# A minibinder for an Mth938-like domain

The target was an Mth938-like domain-containing protein from Comamonadaceae.

Target sequence: MQLHSDHADVQMVTAYGPGWIAVDKIEHQGNIVMASSGFLRPWNCTSFDSLTAEHFAALAELNAELIIFGSGAKLRFVHPSWLQPLMAKRIGFETMDTHAACRTYNVLAAEGRNVIAALILE

Starting binder: DEEELKKKVINLLKELYEKYSGKDDEEFDDFYKEMLELIKKADFEDLIFFLRQFLQYIFYYFFGIPPDYEEIEKEVEKIVKEYLNQ

Predicted starting complex, target first:
């Protein structure tokens, strides 16, 4: 699916399909953490099932206003206890399937929000 | 007061769990149990945070894919306001 961005001063998801996304037209097939502030890096996990509380504690250290978690092709929820470091810093957290996360990230980033997408691409 | 609000939130979780709990949803059962334990220990800001996670699960699982973040936010606010004003 191709996505359009009208005001791309911030990095955006420009396309996606099964098992991949493109950020500013560059394709990624590994799990990813991307921020509206401009950083993008591999997320150090191999799958949803390999996630641990430490992955979400590490996300809390990035000091976003909001984390959009893309759980993969299917909506899946992590243990609520893993979210306590985010809660302690008043960082919002929303779970959705990864393609919905891409669309939501783009909308919020285009609005100038300090948002991070943490995406499982499987 | 905060104790009365916590009781209302716990009761809301139980009502929603009983309404939507299916015979075959072990994942939802585990999510509910963990959520309930966290909410029992929570202050007010923590209560709302965890209630949002629970409602998001219910909206997606039982009402389909959420249309967008803002619509979910509005539905959560509506439910919380209506329930807590009883």
């Amino acid at each position: 699916m191709q996505l359009h961005s009208d005001h791309a001063d911030v990095q955006m998801v420009t396309a996606y399909g099964p098992g991949w996304i493109a950020v500013d037209k560059i394709e990624h097939q590994g799990n990813i953490v991307m921020a509206s502030s401009g950083f993008l890096r591999p997320w150090n996990c191999t799958s949803f099932d390999s996630l641990t509380a430490e992955h979400f504690a590490a996300l809390a250290e990035l000091n976003a206003e909001l984390i959009i978690f893309g759980s993969g092709a299917k909506l899946r929820f992590v243990h609520p206890s893993w979210l306590q470091p985010l809660m302690a810093k008043r960082i919002g957290f929303e779970t959705m399937d990864t393609h919905a996360a891409c669309r939501t990230y783009n909308v919020l980033a285009a609005e100038g929000r300090n948002v991070i997408a943490a995406l499982i691409l499987e | 007061d905060e104790e009365e609000l916590k009781k209302k939130v716990i009761n809301l979780l139980k009502e929603l769990y009983e309404k939507y709990s299916g015979k075959d949803d072990e994942e939802f059962d585990d999510f509910y149990k963990e959520m309930l334990e966290l909410i029992k220990k929570a202050d007010f800001e923590d209560l709302i945070f965890f209630l949002r996670q629970f409602l998001q699960y219910i909206f997606y699982y039982f009402f389909g894919i959420p249309p967008d973040y803002e619509e979910i936010e509005k539905e959560v606010e509506k439910i919380v306001k209506e329930y807590l004003n009883q």

Every structure and binding change here came from a computational model, and none was measured.

## Helix 2 and its neighbours

The first candidate, carrying the binder mutations E34Q and Y57L, brought no predicted gain or loss. Glutamine kept a hydrogen bond to the target's H79 but gave up those to S81, while leucine lay against the target's F77 as tyrosine had. The starting design remained the parent.

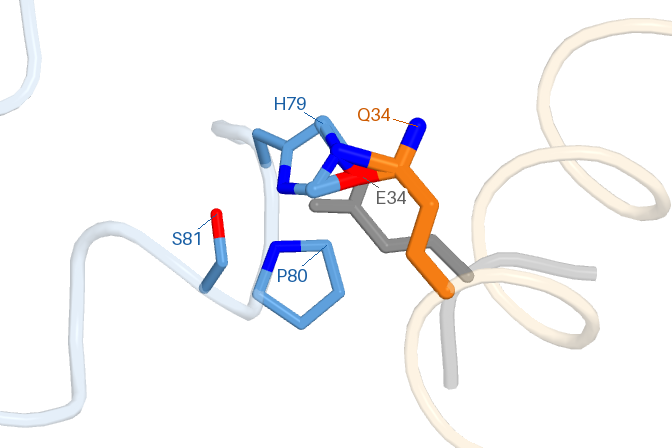
E34Q beside the target's H79, P80 and S81, with the old side chain gray, the new one orange and target residues blue. Only one of the repeated predictions is pictured each time, with dashes for its possible hydrogen bonds; the description keeps to bonds found in a majority of the models.

With L38D and Y57H, binding would probably be badly compromised. The model could not place this candidate reliably. L38 had rested on the target's P80 and S81, and Y57 on its F77, so polar replacements may have spoiled two largely nonpolar contacts.

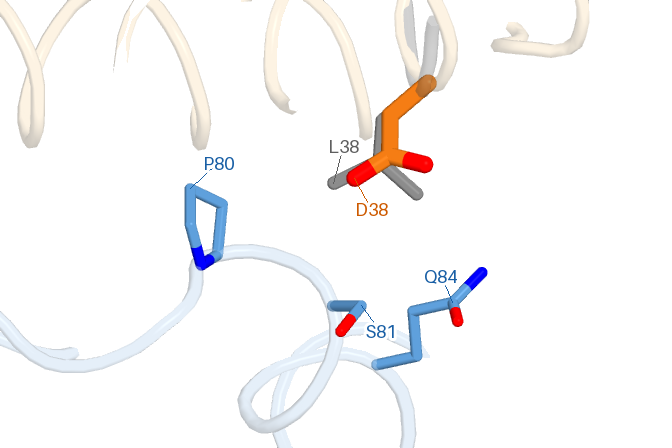
L38D laid onto the parent's pose, near the target's P80, S81 and Q84.

A candidate combining L38W, F50D and I65R performed far worse than the parent in the prediction, again without a trustworthy pose. Tryptophan might have crowded the target's P80, and aspartate put a charge where F50 had met the target's M87. The binder's I65 had made no lasting contact.

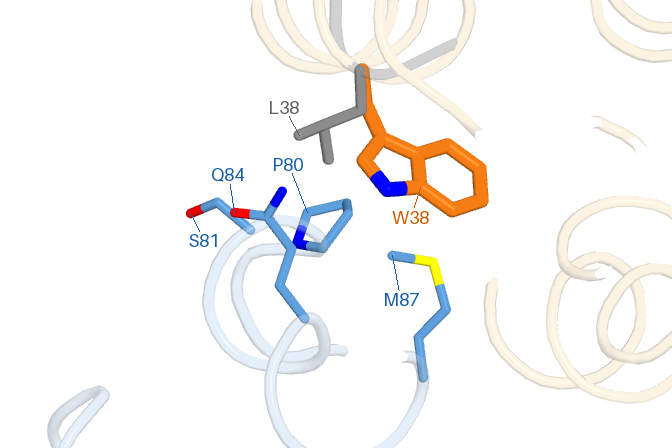
L38W laid onto the parent's pose, near the target's P80, S81, Q84 and M87.

E34Q, L38Q and Y69L weakened predicted binding and left the docking uncertain. E34Q had been tolerated earlier, so suspicion fell on the other two. One made position 38 polar, and the other removed a ring that had reached the target's L66, E94, T104 and L108.

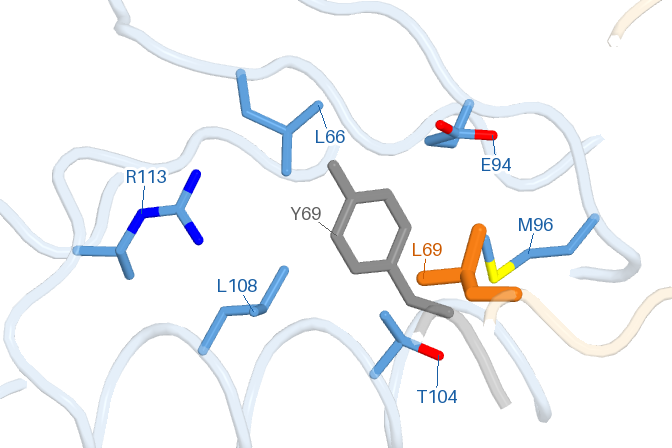
Y69L with the target's L66, E94, T104 and L108.

## The target's strand and the patch around P80

Next came Q53L with Q56K, probably a better binder. Leucine gave up a hydrogen bond to the backbone of the target's F93 and only grazed P80 and L83. Lysine traded hydrogen bonds to the target's E94 and T95 for a salt bridge with E94. That charge pairing was a plausible source of the gain, though neither mutation was tested alone. This candidate became the parent.

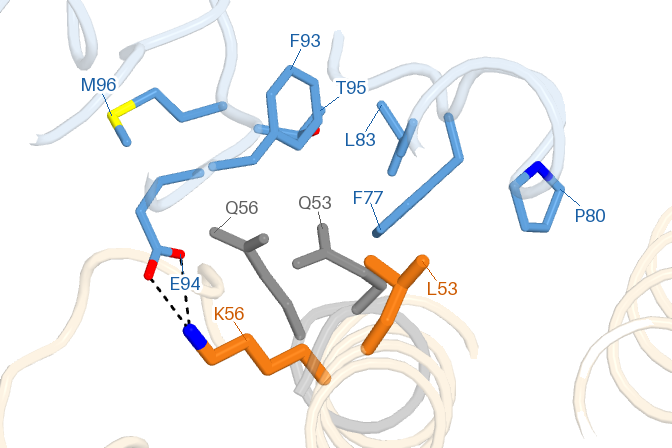
Q53L and Q56K with the target's P80, L83, F93, E94 and T95.

For E34M and L53F, the predicted outcome was a loss of affinity. Methionine could not keep glutamate's hydrogen bonds to the target's H79 and S81, and touched Q84 instead. Phenylalanine reached the target's L83 and M87, but the pose shifted, and the binder's M35 and L38 came off the target's P80. That displacement may have outweighed the new packing.

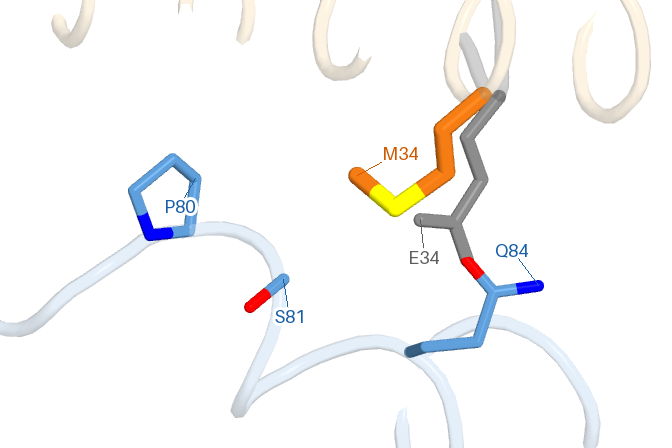
E34M near the target's P80, S81 and Q84, with the parent laid onto the new pose.

The M35E and E73S candidate was dropped, with far worse predicted binding and no dependable pose. Serine removed a negative charge near the target's E94, which would ordinarily help. The likelier trouble was the charged glutamate replacing a methionine that had lain against the target's P80.

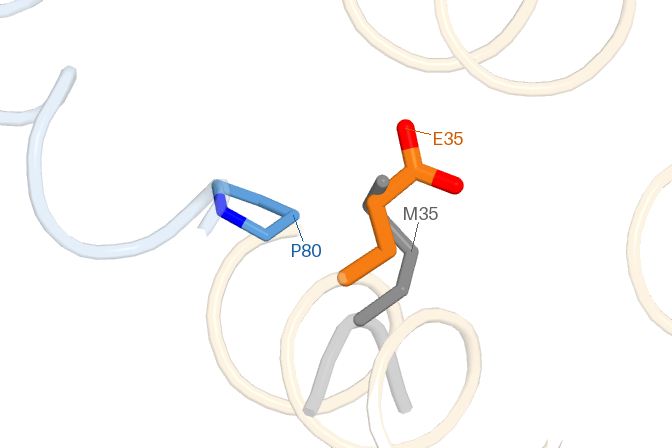
M35E beside the target's P80.

If E27F, F31Y and E45P were made, binding would probably improve. The new F27 brushed the target's F77 and H79, and Y31 stayed on P80 while leaving F77. Proline still leaned on the target's R90, without the salt bridge. Elsewhere, the binder's Y61 met the target's F77, and Y69 hydrogen-bonded to the target's D97, so the benefit may have been partly indirect. All three mutations were carried forward.

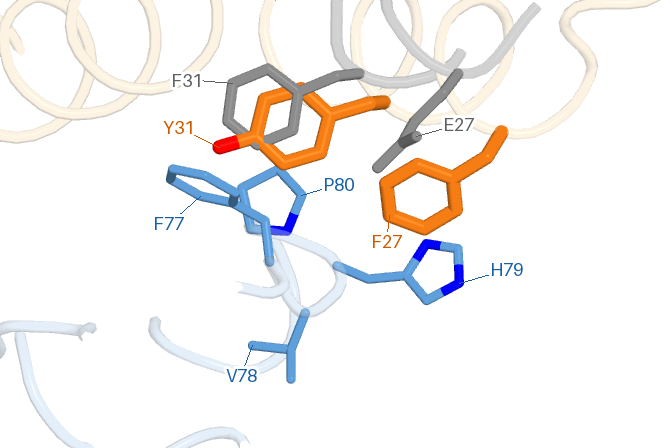
E27F and F31Y with the target's F77, H79 and P80.

## Helix 3 across M87, R90 and F77

F50L with R52K performed on par with the parent in the model. Position 50 moved from the target's P80 to M87, and neither residue at 52 held a steady contact. The binder's L53, K56 and Y61 lost touch with the target's F77, perhaps offsetting the new packing. The parent stayed.

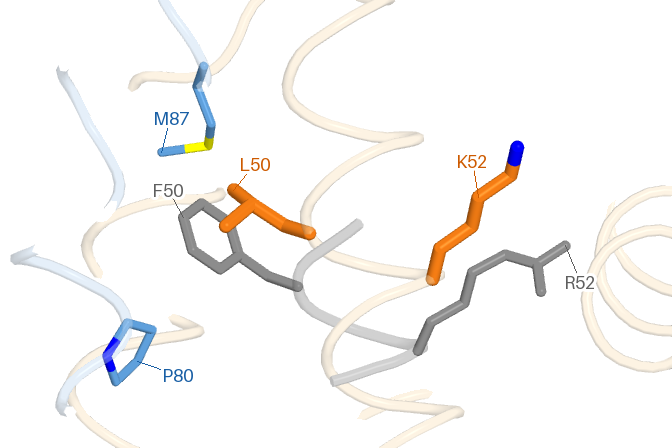
F50L and R52K, with the target's P80 and M87.

D46N, L53Q and Y57M lowered predicted affinity. Asparagine stayed on the target's M87 but lost the salt bridge to R90. Glutamine regained its bond to the backbone of the target's F93, yet left F77, as did the binder's Y61. Although M57 still touched that ring, thinner packing around it may have been the cost.

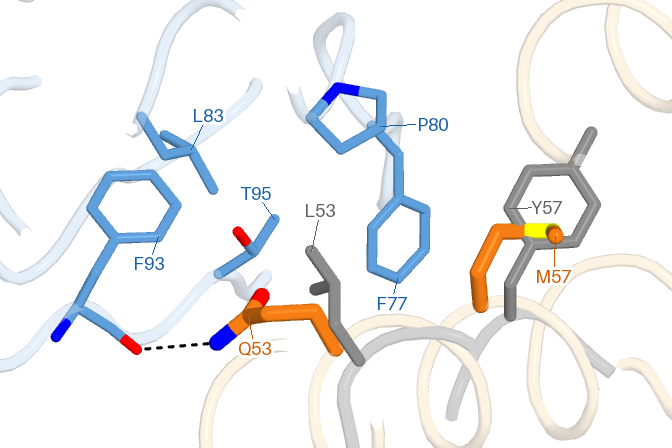
L53Q and Y57M with the target's F77, L83 and F93.

Then came D46N with F50L, probably a better binder. Here asparagine replaced the salt bridge with a hydrogen bond to the target's R90. Leucine again moved from the target's P80 to M87, and the binder's L38 joined it there. Fuller coverage of that methionine could explain the gain. Each mutation had already appeared without a gain, so their partners seemed to matter. This became the parent.

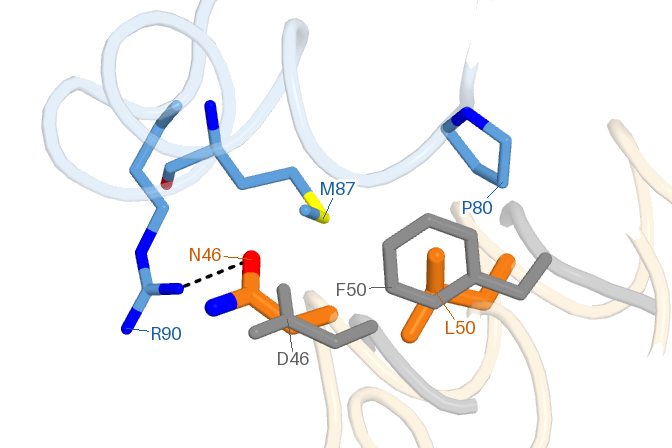
D46N and F50L with the target's P80, M87 and R90.

For Y57M and Y60D, the prediction was reduced affinity. Both positions still touched the target's F77, and 60 also its L75, but aspartate was presumably a poor partner for such greasy side chains. Farther off, the binder's F27 left the target's H79, and Y69 lost its hydrogen bonds to the target's D97.

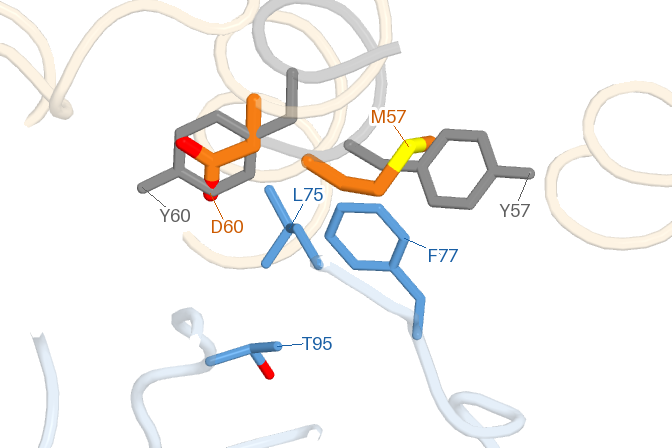
Y57M and Y60D with the target's L75 and F77.

The candidate with D25A, D30Q and L53Q was dropped for weaker predicted binding. Position 25 stayed clear of the target, and Q30 only skimmed the target's H79. Q53 again exchanged packing on the target's F77 for contact with L83 and a backbone bond to F93, while the binder's L38 left the target's M87. The hydrogen bond apparently did not repay the lost packing.

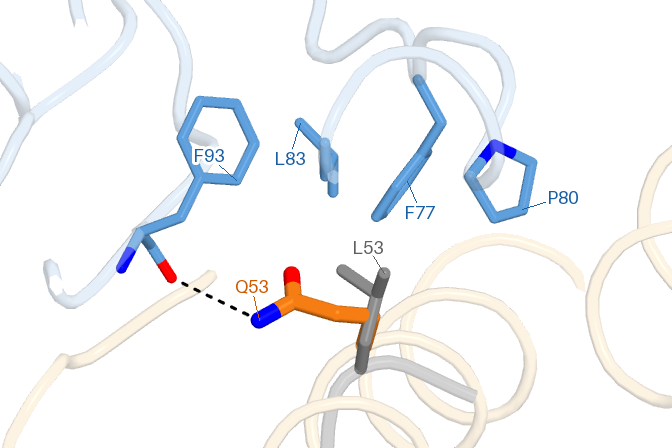
L53Q with the target's F77, L83 and F93.

With K8R, Y57M and Y60D, binding would probably suffer. Position 8, in helix 1, had no stable contact either way, and the interface changed just as it had without K8R. That pointed back to the two tyrosine replacements.

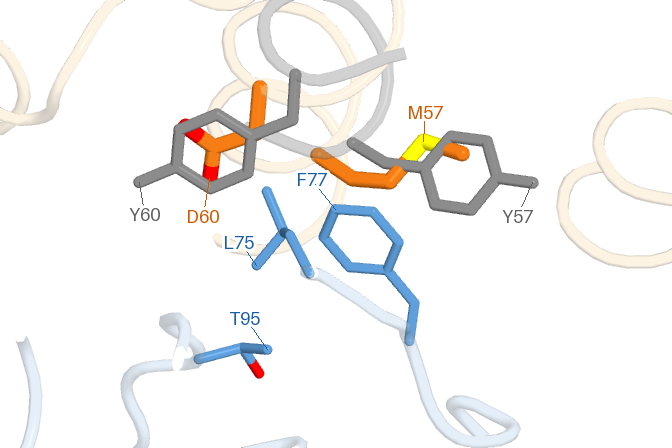
Y57M and Y60D beside the target's L75, F77 and T95.

F49L with L53V came out level with the parent in the prediction. Leucine kept the target's G92 and F93 but no longer reached L83 or M87, and valine moved from the target's F77 to F93. New links may have compensated, including a bond from the binder's K56 to the target's T95 backbone and a salt bridge from the binder's E70 to the target's R103. The parent was retained.

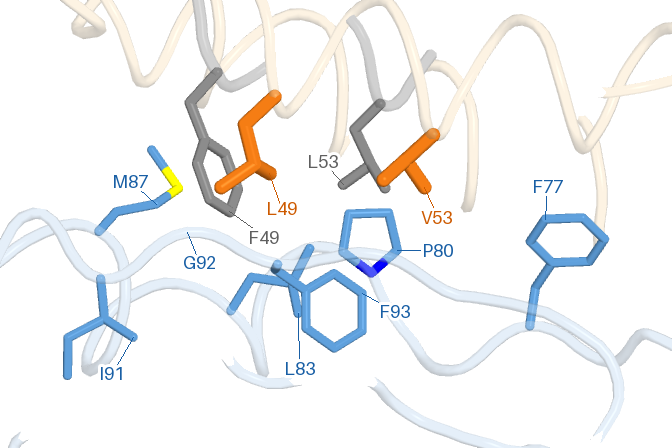
F49L and L53V with the target's F77, L83, M87, G92 and F93.

P45Q, L53Q and Y57M weakened modelled binding. Q45 added a hydrogen bond to the target's R90, and Q53 one to the F93 backbone. However, binder positions 53 and 61 left the target's F77, with M57 still on it, and the binder's Y69 lost its bonds to the target's D97. Once more, coverage of F77 seemed to matter.

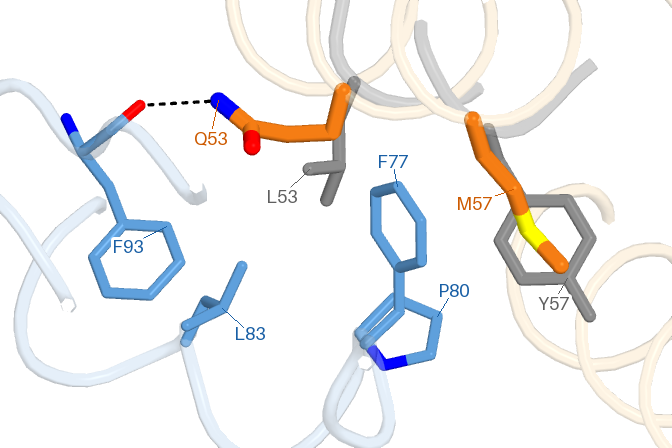
L53Q and Y57M beside the target's F77, P80, L83 and F93.

Then there was L38K with Y61M, probably a far worse binder, for which no reliable pose emerged. L38 had sat among the target's P80, S81, Q84 and M87, where a charge would likely be costly. Methionine also removed a ring that had touched the target's F77.

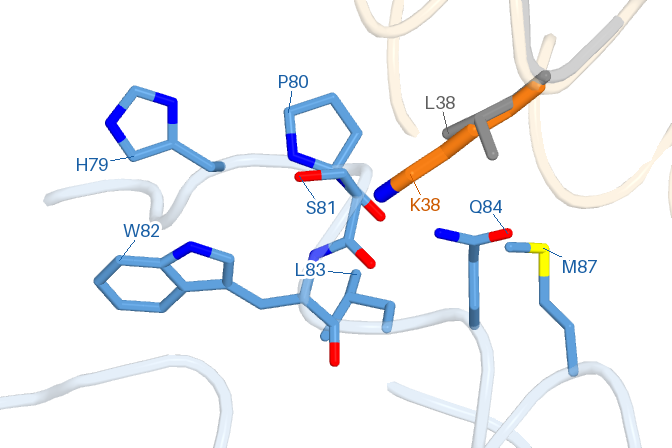
L38K laid onto the parent's pose, near the target's P80, S81, Q84 and M87.

## What this target wants

The best design carried E27F, F31Y, E45P, D46N, F50L, Q53L and Q56K. Its predicted binding was far better than the start's, with a confidently modelled interface.

Final binder: DEEELKKKVINLLKELYEKYSGKDDEFFDDYYKEMLELIKKADFPNLIFLLRLFLKYIFYYFFGIPPDYEEIEKEVEKIVKEYLNQ

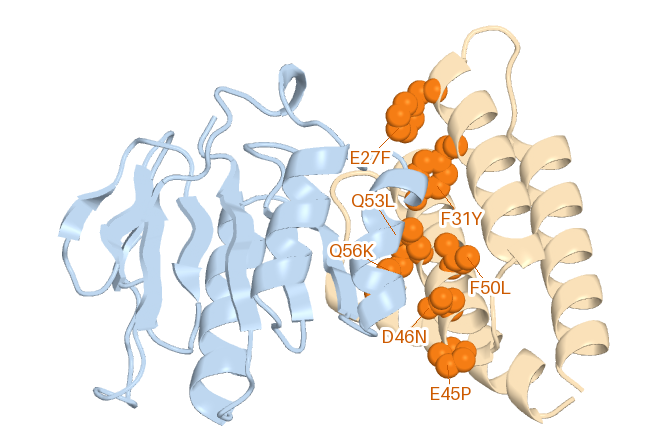
The final complex, with the target pale blue, the binder pale orange and side chains that differ from the start as orange spheres.

The predictions favored nonpolar coverage of the target's F77, P80 and M87. The binder's Y31, M35 and L38 covered P80, while L38, F49 and L50 covered M87. Its L53, Y57, Y60 and Y61 gathered around F77. Smaller hydrophobic side chains were tolerated in some combinations, namely leucine at 49 or 57 and valine at 53.

Around that core, the model favored matched polar partners. Binder position 34 suited a side chain able to hydrogen-bond to the target's H79, and 56 a positive charge facing the target's E94. The binder's N46 bonded to the target's R90, and its Y69 to the target's D97.

The changes to avoid were charges at binder positions 35, 38, 50 and 60, any of the tested replacements for L38, a return to glutamine at 53, and methionine or histidine at 57. All of these came with other mutations, so they are warnings drawn from predicted combinations, and their individual effects remain uncertain.